Scientist: The target is a DinB-like domain-containing protein from Gemmatimonas, with this sequence: MPIIDVPEDKPVRHPEYVYMDYARHLSGRLRRTITGPMWHGPSLREALDGMNAAEAVERPIRSMKTVWEIVLHVTARAERARLRMDGLALEEPSPESDWPRIPIPCTAAAWEYSQAQMANAYRAMAVRVCEVMSSGFLKVVEKQSYNIATMADGVAEHGAYHAGQIVLLRKEIRSRRPRGANVTDLMW

The starting design is a 65-residue minibinder: MFDFDGFSPETREFLEELEENPDNPEVVAEILDEVAEYYKNSSDDEEFDKVLDAMFDILFERLAQ

Here is the predicted structure of the unmutated complex.
């Protein structure tokens, strides 16, 4: 199964060279899922930019989670994936751990902390991808029918998926405001 | 030999230690754990990206040798 074409102007000395180059790519994807740029749309930070705690707890679409719940969910999935890279947290998550409740009271500080923890979770994965590339990139998660590449790619995809949901929720929240609301929303 | 002049003193120390010990898995793991902790809750994405990219460069150079 081909993974990456090795550039012809570099000699291939190690089988791991191909996987290390791919690991560097995946680490970058994880980081860009948070900070951008992403190929298809806004990253998680870009989607959340300028959103406050009051907006984050709104449920403008009854059948959907709030923005805050999505941030905690994205965080929980990334944190679990990071532990599974180490052979931990192998059981299926409970619904409560997969969708943590928002903190009460819903303060600005709690909202900022939730966003910081989301970014921390993606950084921890990007760091772990870097760490394992020299020790056999693919072997850490064999017991779970995953490999580190699959987990990193999946977490980046999952973040992009939810960034799209956050953008839609933000637009719905902002559409209910008096004219003169945040100009940034008009550019999405 | 890598030039770390564009980094903070704490970050430069991480990079220098990694450059000196790129083949020791325990040291590499410890350094990378320290980097993750140092940037915990930091808003400086650009510096984190530069640091992690530099670490990839150091480790990649090891494989080229």
């Amino acid at each position: 199964m081909p993974i990456i074409d090795v550039p012809e102007d570099k000699p291939v000395r190690h089988p791991e060279y191909v996987y290390m180059d791919y690991a560097r790519h995946l680490s970058g994807r994880l980081r860009r899922t948070i900070t951008g740029p992403m190929w298809h749309g806004p990253s998680l930070r870009e989607a959340l930019d300028g959103m406050n705690a009051a907006e984050a707890v709104e449920r403008p679409i009854r059948s959907m989670k709030t923005v805050w719940e999505i941030v905690l969910h994205v965080t929980a999935r990334a944190e679990r994936a990071r532990l599974r890279m180490d052979g931990l947290a192998l059981e299926e998550p409970s619904p409560e751990s997969d969708w943590p409740r928002i903190p009460i009271p819903c303060t600005a500080a709690a909202w900022e902390y939730s966003q910081a923890q989301m970014a921390n979770a993606y950084r921890a994965m990007a760091v772990r991808v870097c760490e394992v590339m020299s020790s056999g990139f693919l072997k850490v998660v064999e017991k779970q029918s995953y490999n580190i590449a699959t987990m990193a790619d999946g977490v980046a995809e999952h973040g992009a998926y939810h960034a799209g949901q956050i953008v839609l929720l933000r637009k719905e929240i902002r559409s209910r405001r008096p004219r003169g609301a945040n100009v940034t929303d008009l550019m999405w | 030999m890598f030039d770390f002049d564009g980094f903070s003193p704490e970050t430069r120390e991480f990079l220098e230690e990694l450059e000196e010990n790129p083949d020791n898995p325990e040291v590499v793991a410890e350094i990378l754990d320290e980097v993750a902790e140092y940037y915990k809750n930091s808003s400086d994405d650009e510096e984190f990206d530069k640091v992690l990219d530099a670490m990839f460069d150091i480790l990649f150079e090891r494989l080229a040798q």

Where does it sit?

Colleague: Its second and third helices, and the loop between them, lie against target helices. The target offers nonpolar surface at Tyr17, Met20, Val127 and Cys130, among the charged Arg24, Arg31, Arg45, Arg123 and Glu131. All structures and outcomes here are computed predictions about the interface, not measurements.

Scientist: The first trial changes binder Ala29 to Val and Leu52 to Met. What happens?

Colleague: The pair comes out ahead in the prediction and becomes the reference, the best design so far, on which each new trial builds. Val29, in helix 2, still meets target Glu131. Met52, in helix 3, keeps target Arg31, Val127 and Cys130 but loses Ala126. Binder Phe56 also gains target Met20. Flexible methionine may let the helix settle better, but neither replacement is isolated.

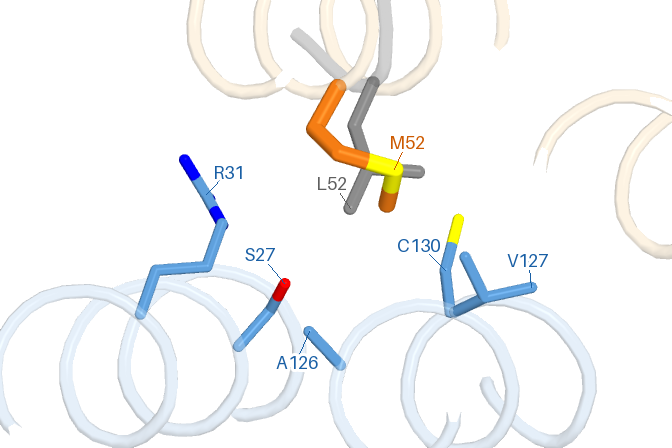
Leu52 to Met near target Arg31, Val127 and Cys130, with the old side chain gray, the new one orange and target residues blue. These views use one predicted model apiece and draw its polar contacts as dashes; a bond that most other predictions lack is treated as absent in the text.

Scientist: What about Leu59 to Ser with Phe60 to Leu, both in helix 3?

Colleague: That underperforms in silico. Position 59 still meets target Met20, and position 60 keeps target Tyr17, Met20, Asp21 and Arg24, though hydrogen bonds to target Glu131 and Arg24 disappear elsewhere. Small, polar serine may cover a methionine poorly, but this trial cannot separate the replacements.

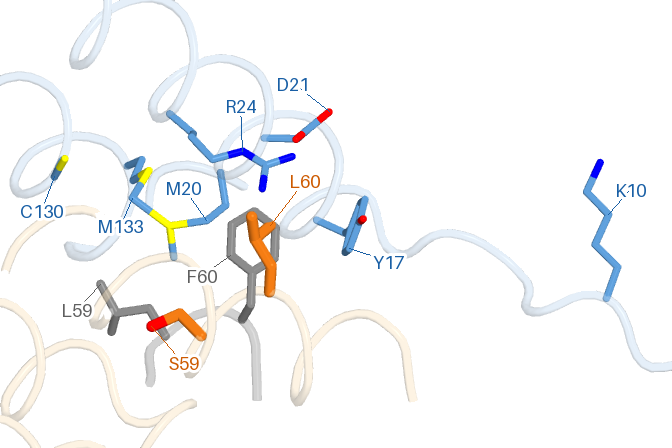
Leu59 to Ser and Phe60 to Leu, with target Tyr17, Met20, Asp21 and Arg24.

Scientist: And Phe48 to Leu?

Colleague: It is strongly disfavored by the calculation. Phe48, in helix 3, rests against target Arg31, Arg123 and Val127, whereas the leucine variant cannot be placed reliably. The broad ring probably covers the valine and the arginines' hydrocarbon stems in a way leucine cannot.

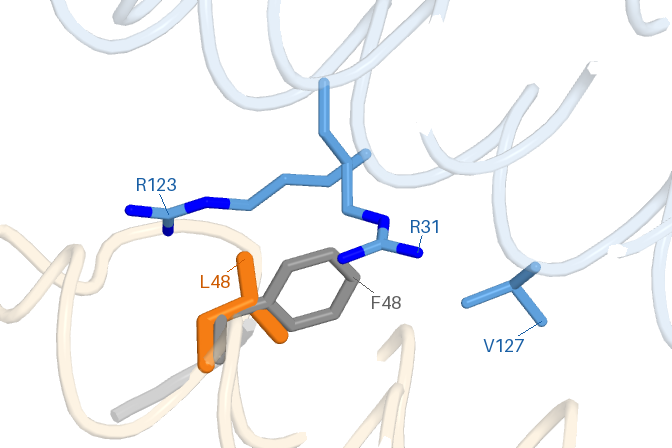
Phe48 to Leu, laid onto the reference pose, with target Arg31, Arg123 and Val127.

Scientist: How do Asp33 to Gly and Ser43 to Thr fare together?

Colleague: They come out behind in the prediction. Asp33, in helix 2, makes a backbone hydrogen bond with target Glu131 despite their like charges, while glycine only grazes it. In the loop, Ser43 brushes target Arg123, and threonine adds only faint contact with target Arg45 and Ala116. Glycine may loosen the helix, outweighing any relief from repulsion, though threonine could also contribute.

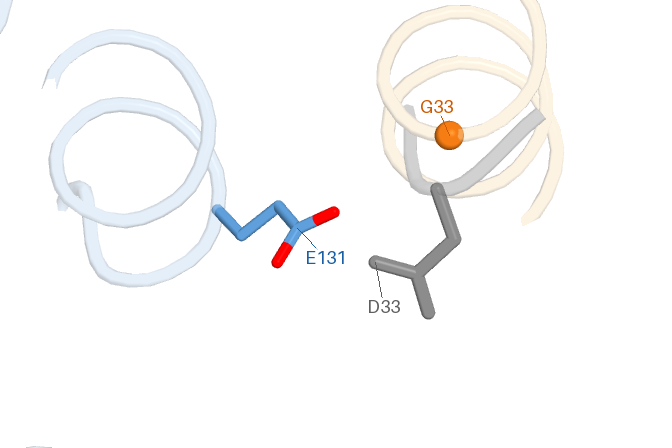
Asp33 to Gly beside target Glu131.

Scientist: What does Val28 to Ala do?

Colleague: The calculation disfavors it. Neither side chain at this helix 2 position has a lasting contact with the target, so contacts do not explain the result. Valine may support the binder's own fold.

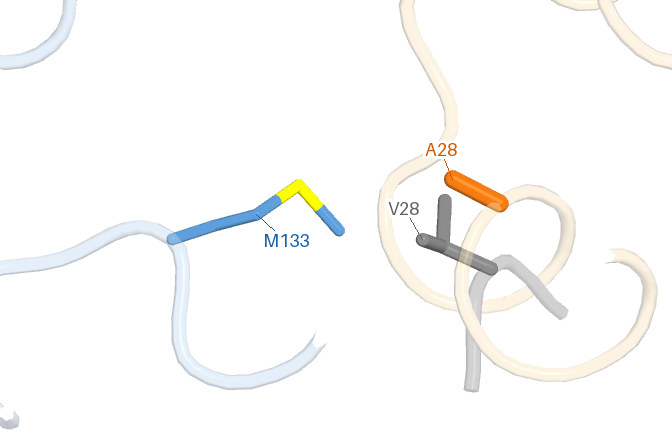
Val28 to Ala, with target Met133.

Scientist: And Phe60 to Leu by itself?

Colleague: It outperforms the reference in silico and is carried forward. Leucine keeps the ring's target partners, Tyr17, Met20, Asp21 and Arg24. Binder Ala64 now reaches target Tyr17, although binder Met52 loses target Cys130 and binder Asp53 loses its hydrogen bond to target Arg24. The smaller side chain may let the helix end sit closer. This also points to Ser59 as the liability in the earlier pair.

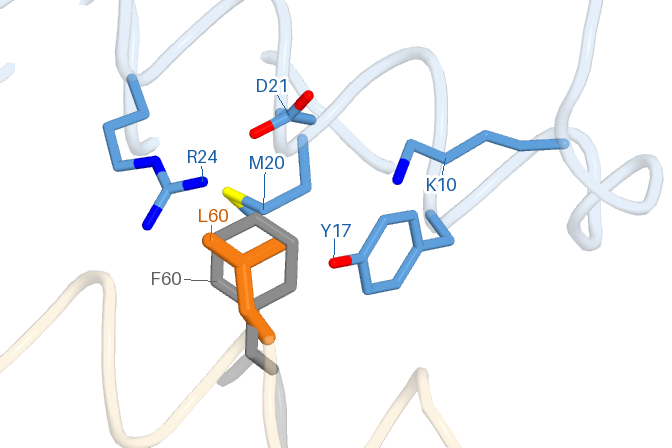
Phe60 to Leu among target Tyr17, Met20, Asp21 and Arg24.

Scientist: What follows from Met52 to Arg?

Colleague: It falls far behind in the prediction. Methionine lies against target Arg31 and Val127, and with arginine no dependable arrangement emerges. A positive charge is probably unwelcome between another arginine and a nonpolar valine.

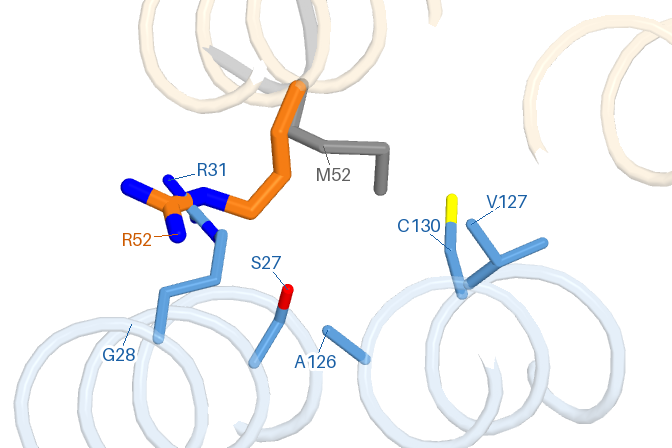
Met52 to Arg, laid onto the reference pose, near target Arg31, Val127 and Cys130.

Scientist: Take Asp49 to Tyr with Leu60 to Val. What is the result?

Colleague: The pair is expected to reduce affinity sharply. In the reference, Asp49 in helix 3 forms a salt bridge with target Arg31, and Leu60 covers the patch around target Tyr17 and Met20. The variant's position is uncertain. Losing the charge, shortening the leucine, or both could be responsible.

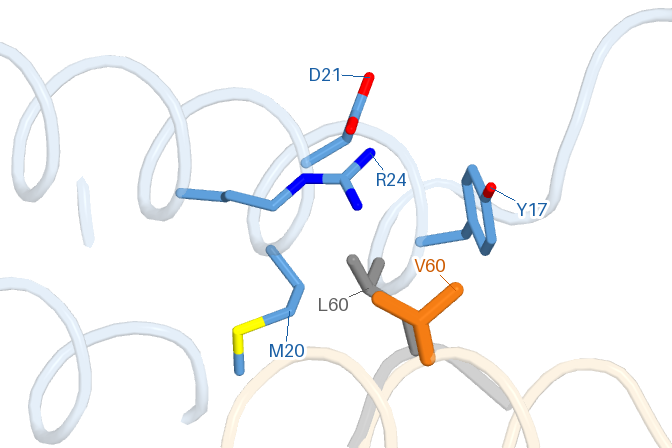
Leu60 to Val, laid onto the reference pose, with target Tyr17, Met20, Asp21 and Arg24.

Scientist: How about Ala36 to Val and Asn41 to Tyr?

Colleague: Together they underperform in silico. Position 36, in helix 2, keeps target Val127 and adds Ala124. In the loop, Asn41 skims several target residues, whereas tyrosine settles against target Tyr113. Binder Asp33 loses its hydrogen bond to target Glu131, so the added bulk may nudge helix 2 out of place.

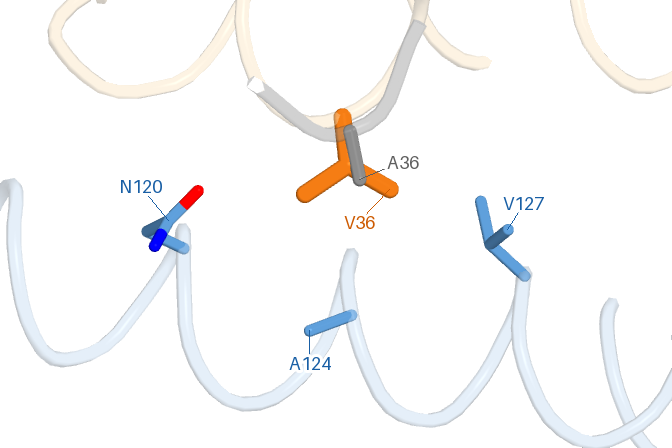
Ala36 to Val near target Asn120, Ala124 and Val127.

Scientist: And Asp44 to Trp with Phe56 to Glu?

Colleague: The calculation heavily disfavors them, leaving no trustworthy placement. Loop residue Asp44 hardly reaches target Arg123, but Phe56, in helix 3, spans target Met20, Ala23, Arg24, Ser27 and Cys130. Burying a charge in place of that ring is the likelier cause, though tryptophan is not cleared.

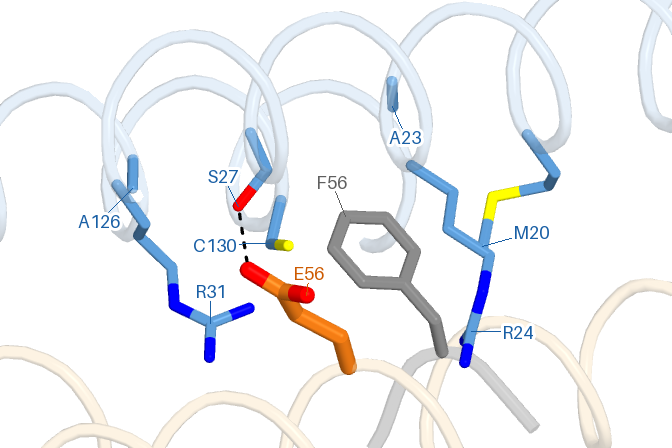
Phe56 to Glu among target Met20, Ala23, Arg24, Ser27 and Cys130.

Scientist: What happens with Asp45 to Trp and Phe48 to Tyr?

Colleague: They come out far behind in the prediction, with no well-defined complex. Binder Asp45, in helix 3, touches target Thr35 and forms salt bridges with target Arg45 and Arg123, which tryptophan cannot make. Tyrosine adds a hydroxyl to the ring lying against target Arg31, Arg123 and Val127. Either change could disrupt this region.

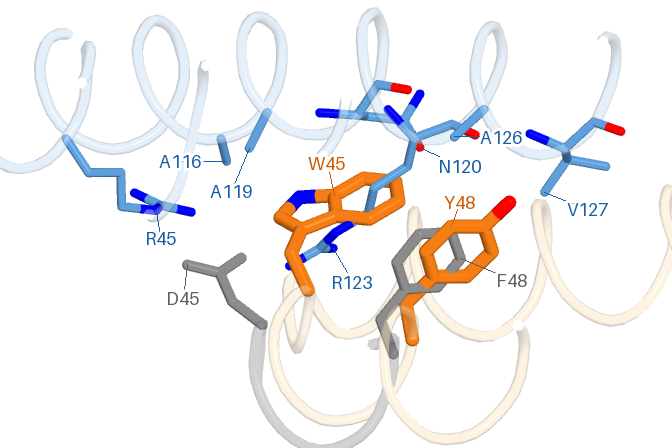
Asp45 to Trp and Phe48 to Tyr, laid onto the reference pose, near target Arg45, Arg123 and Val127.

Scientist: And Asp49 to Arg with Leu59 to Ile?

Colleague: A large drop in affinity is predicted, and the binder has no clear seat. Arginine replaces the salt bridge to target Arg31 with likely repulsion. Isoleucine branches nearer the backbone and may fit target Met20 less well than leucine. Their separate effects are unknown.

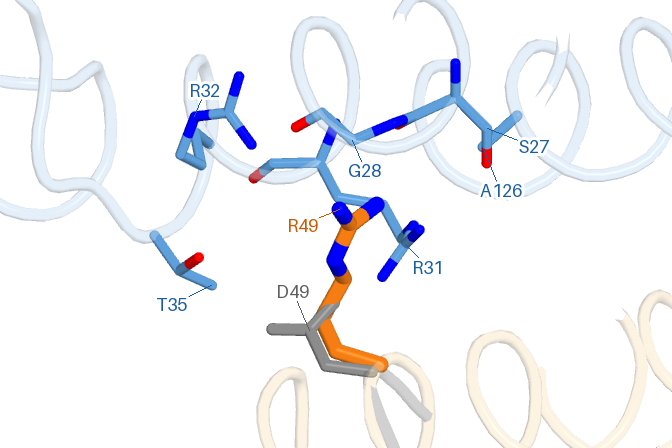
Asp49 to Arg, laid onto the reference pose, near target Arg31, Arg32 and Thr35.

Scientist: What about Lys40 to Arg with Asp49 to Asn?

Colleague: This pair is favored by the calculation and becomes the reference. Arg40, in helix 2, meets target Asn120 as lysine does. Asn49 gives up the salt bridge but stays against target Arg31, gaining a backbone hydrogen bond with it and a hydrogen bond to target Thr35. Those bonds may more than repay the lost charge, although Arg40 could share the credit.

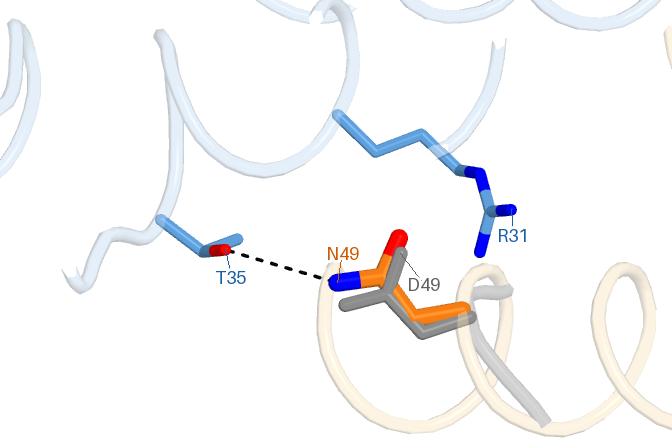
Asp49 to Asn beside target Arg31 and Thr35.

Scientist: How does Asn41 to Gly do?

Colleague: It underperforms by a wide margin in silico. Asparagine only brushes target Gln117, and glycine gains a backbone hydrogen bond to target Asn120. However, the binder shifts, parting its Val29 from target Glu131 and breaking the bond between its Asn49 and target Thr35. A more flexible loop may alter how both helices sit.

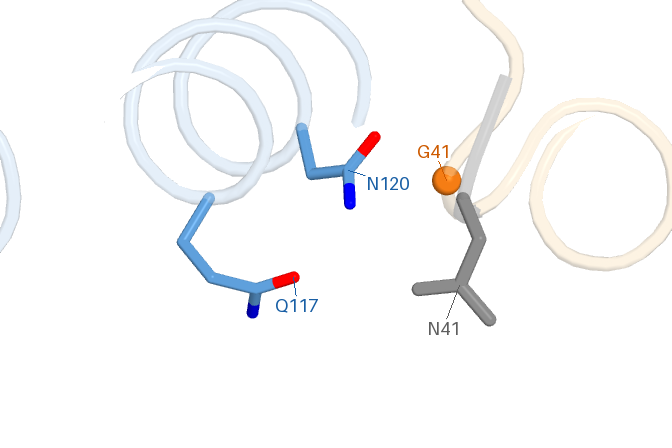
Asn41 to Gly near target Gln117 and Asn120.

Scientist: And Val28 to Ile?

Colleague: The prediction puts it far behind and cannot settle on a position for the binder. Val28 has no persistent target partner, so contacts again offer no explanation. With both alanine and isoleucine disfavored, the binder's own packing may need valine's size.

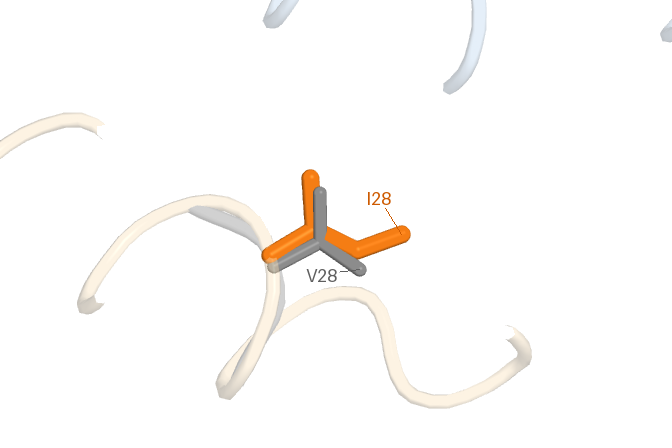
Val28 to Ile, laid onto the reference pose, with no target residue close enough to draw.

Scientist: What does Leu60 to Val do alone?

Colleague: It is expected to reduce affinity greatly. Leucine reaches target Tyr17, Met20, Asp21 and Arg24, while the valine variant has no reliable docking. Valine is shorter and less suited to a helix, so leucine may be the best fit between it and bulky phenylalanine. Valine could thus account for the earlier result with Tyr49, leaving that tyrosine's effect open.

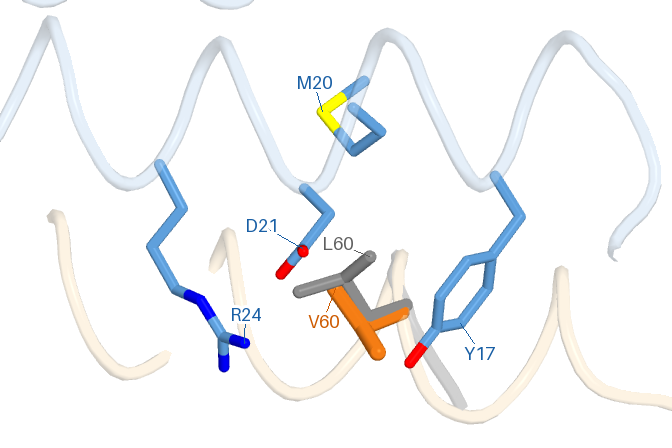
Leu60 to Val, laid onto the reference pose, with target Tyr17, Met20, Asp21 and Arg24.

Scientist: And Leu59 to Arg?

Colleague: It is strongly disfavored by the calculation. Leucine leans on target Met20, and the arginine variant's placement is unresolved. Together with the serine result, this suggests the position needs a nonpolar side chain.

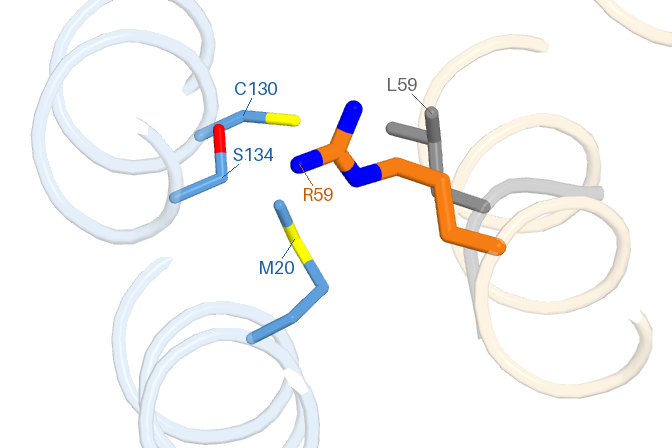
Leu59 to Arg, laid onto the reference pose, near target Met20, Cys130 and Ser134.

Scientist: Which design is best overall?

Colleague: The one carrying Ala29 to Val, Lys40 to Arg, Asp49 to Asn, Leu52 to Met and Phe60 to Leu. It comes out far ahead of the start in the prediction, with a confidently modelled interface. Its sequence is: MFDFDGFSPETREFLEELEENPDNPEVVVEILDEVAEYYRNSSDDEEFNKVMDAMFDILLERLAQ

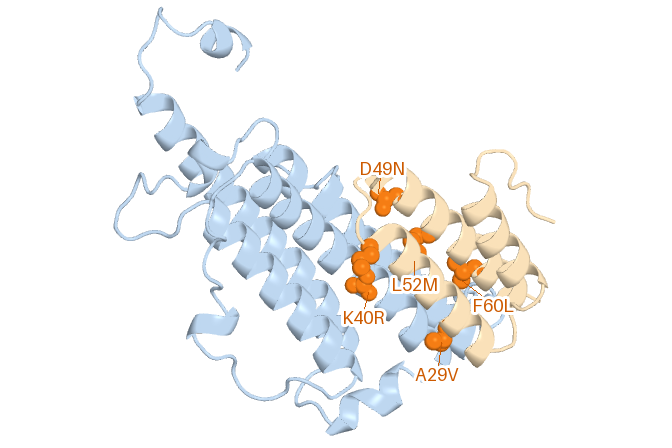
The whole final complex, with the target pale blue, the binder pale orange and side chains that differ from the start as orange spheres.

Scientist: So what does this target want from a binder?

Colleague: The predictions favor a nonpolar face along binder helix 3. Phenylalanine at 48 and methionine at 52 cover target Arg31 and Val127, phenylalanine at 56 spans target Met20 to Cys130, and leucines at 59 and 60 cover target Met20, with the latter also reaching Tyr17. Binder helix 2 adds Val29, Leu32 and Ala36 along target Val127 to Glu131.

Around that face, they favor polar partners for the target's arginines: binder Asp45 for target Arg45 and Arg123, binder Asp53 for target Arg31, and binder Asn49 for target Arg31 and Thr35. Some of these preferences rest only on contacts or paired replacements.

They disfavor arginine at binder positions 52 and 59, leucine at 48 and valine at 60, and, less certainly, a negative charge at 56 or a positive one at 49. They also favor keeping binder Val28 and avoiding glycine at 41, although these positions make little or no contact with the target.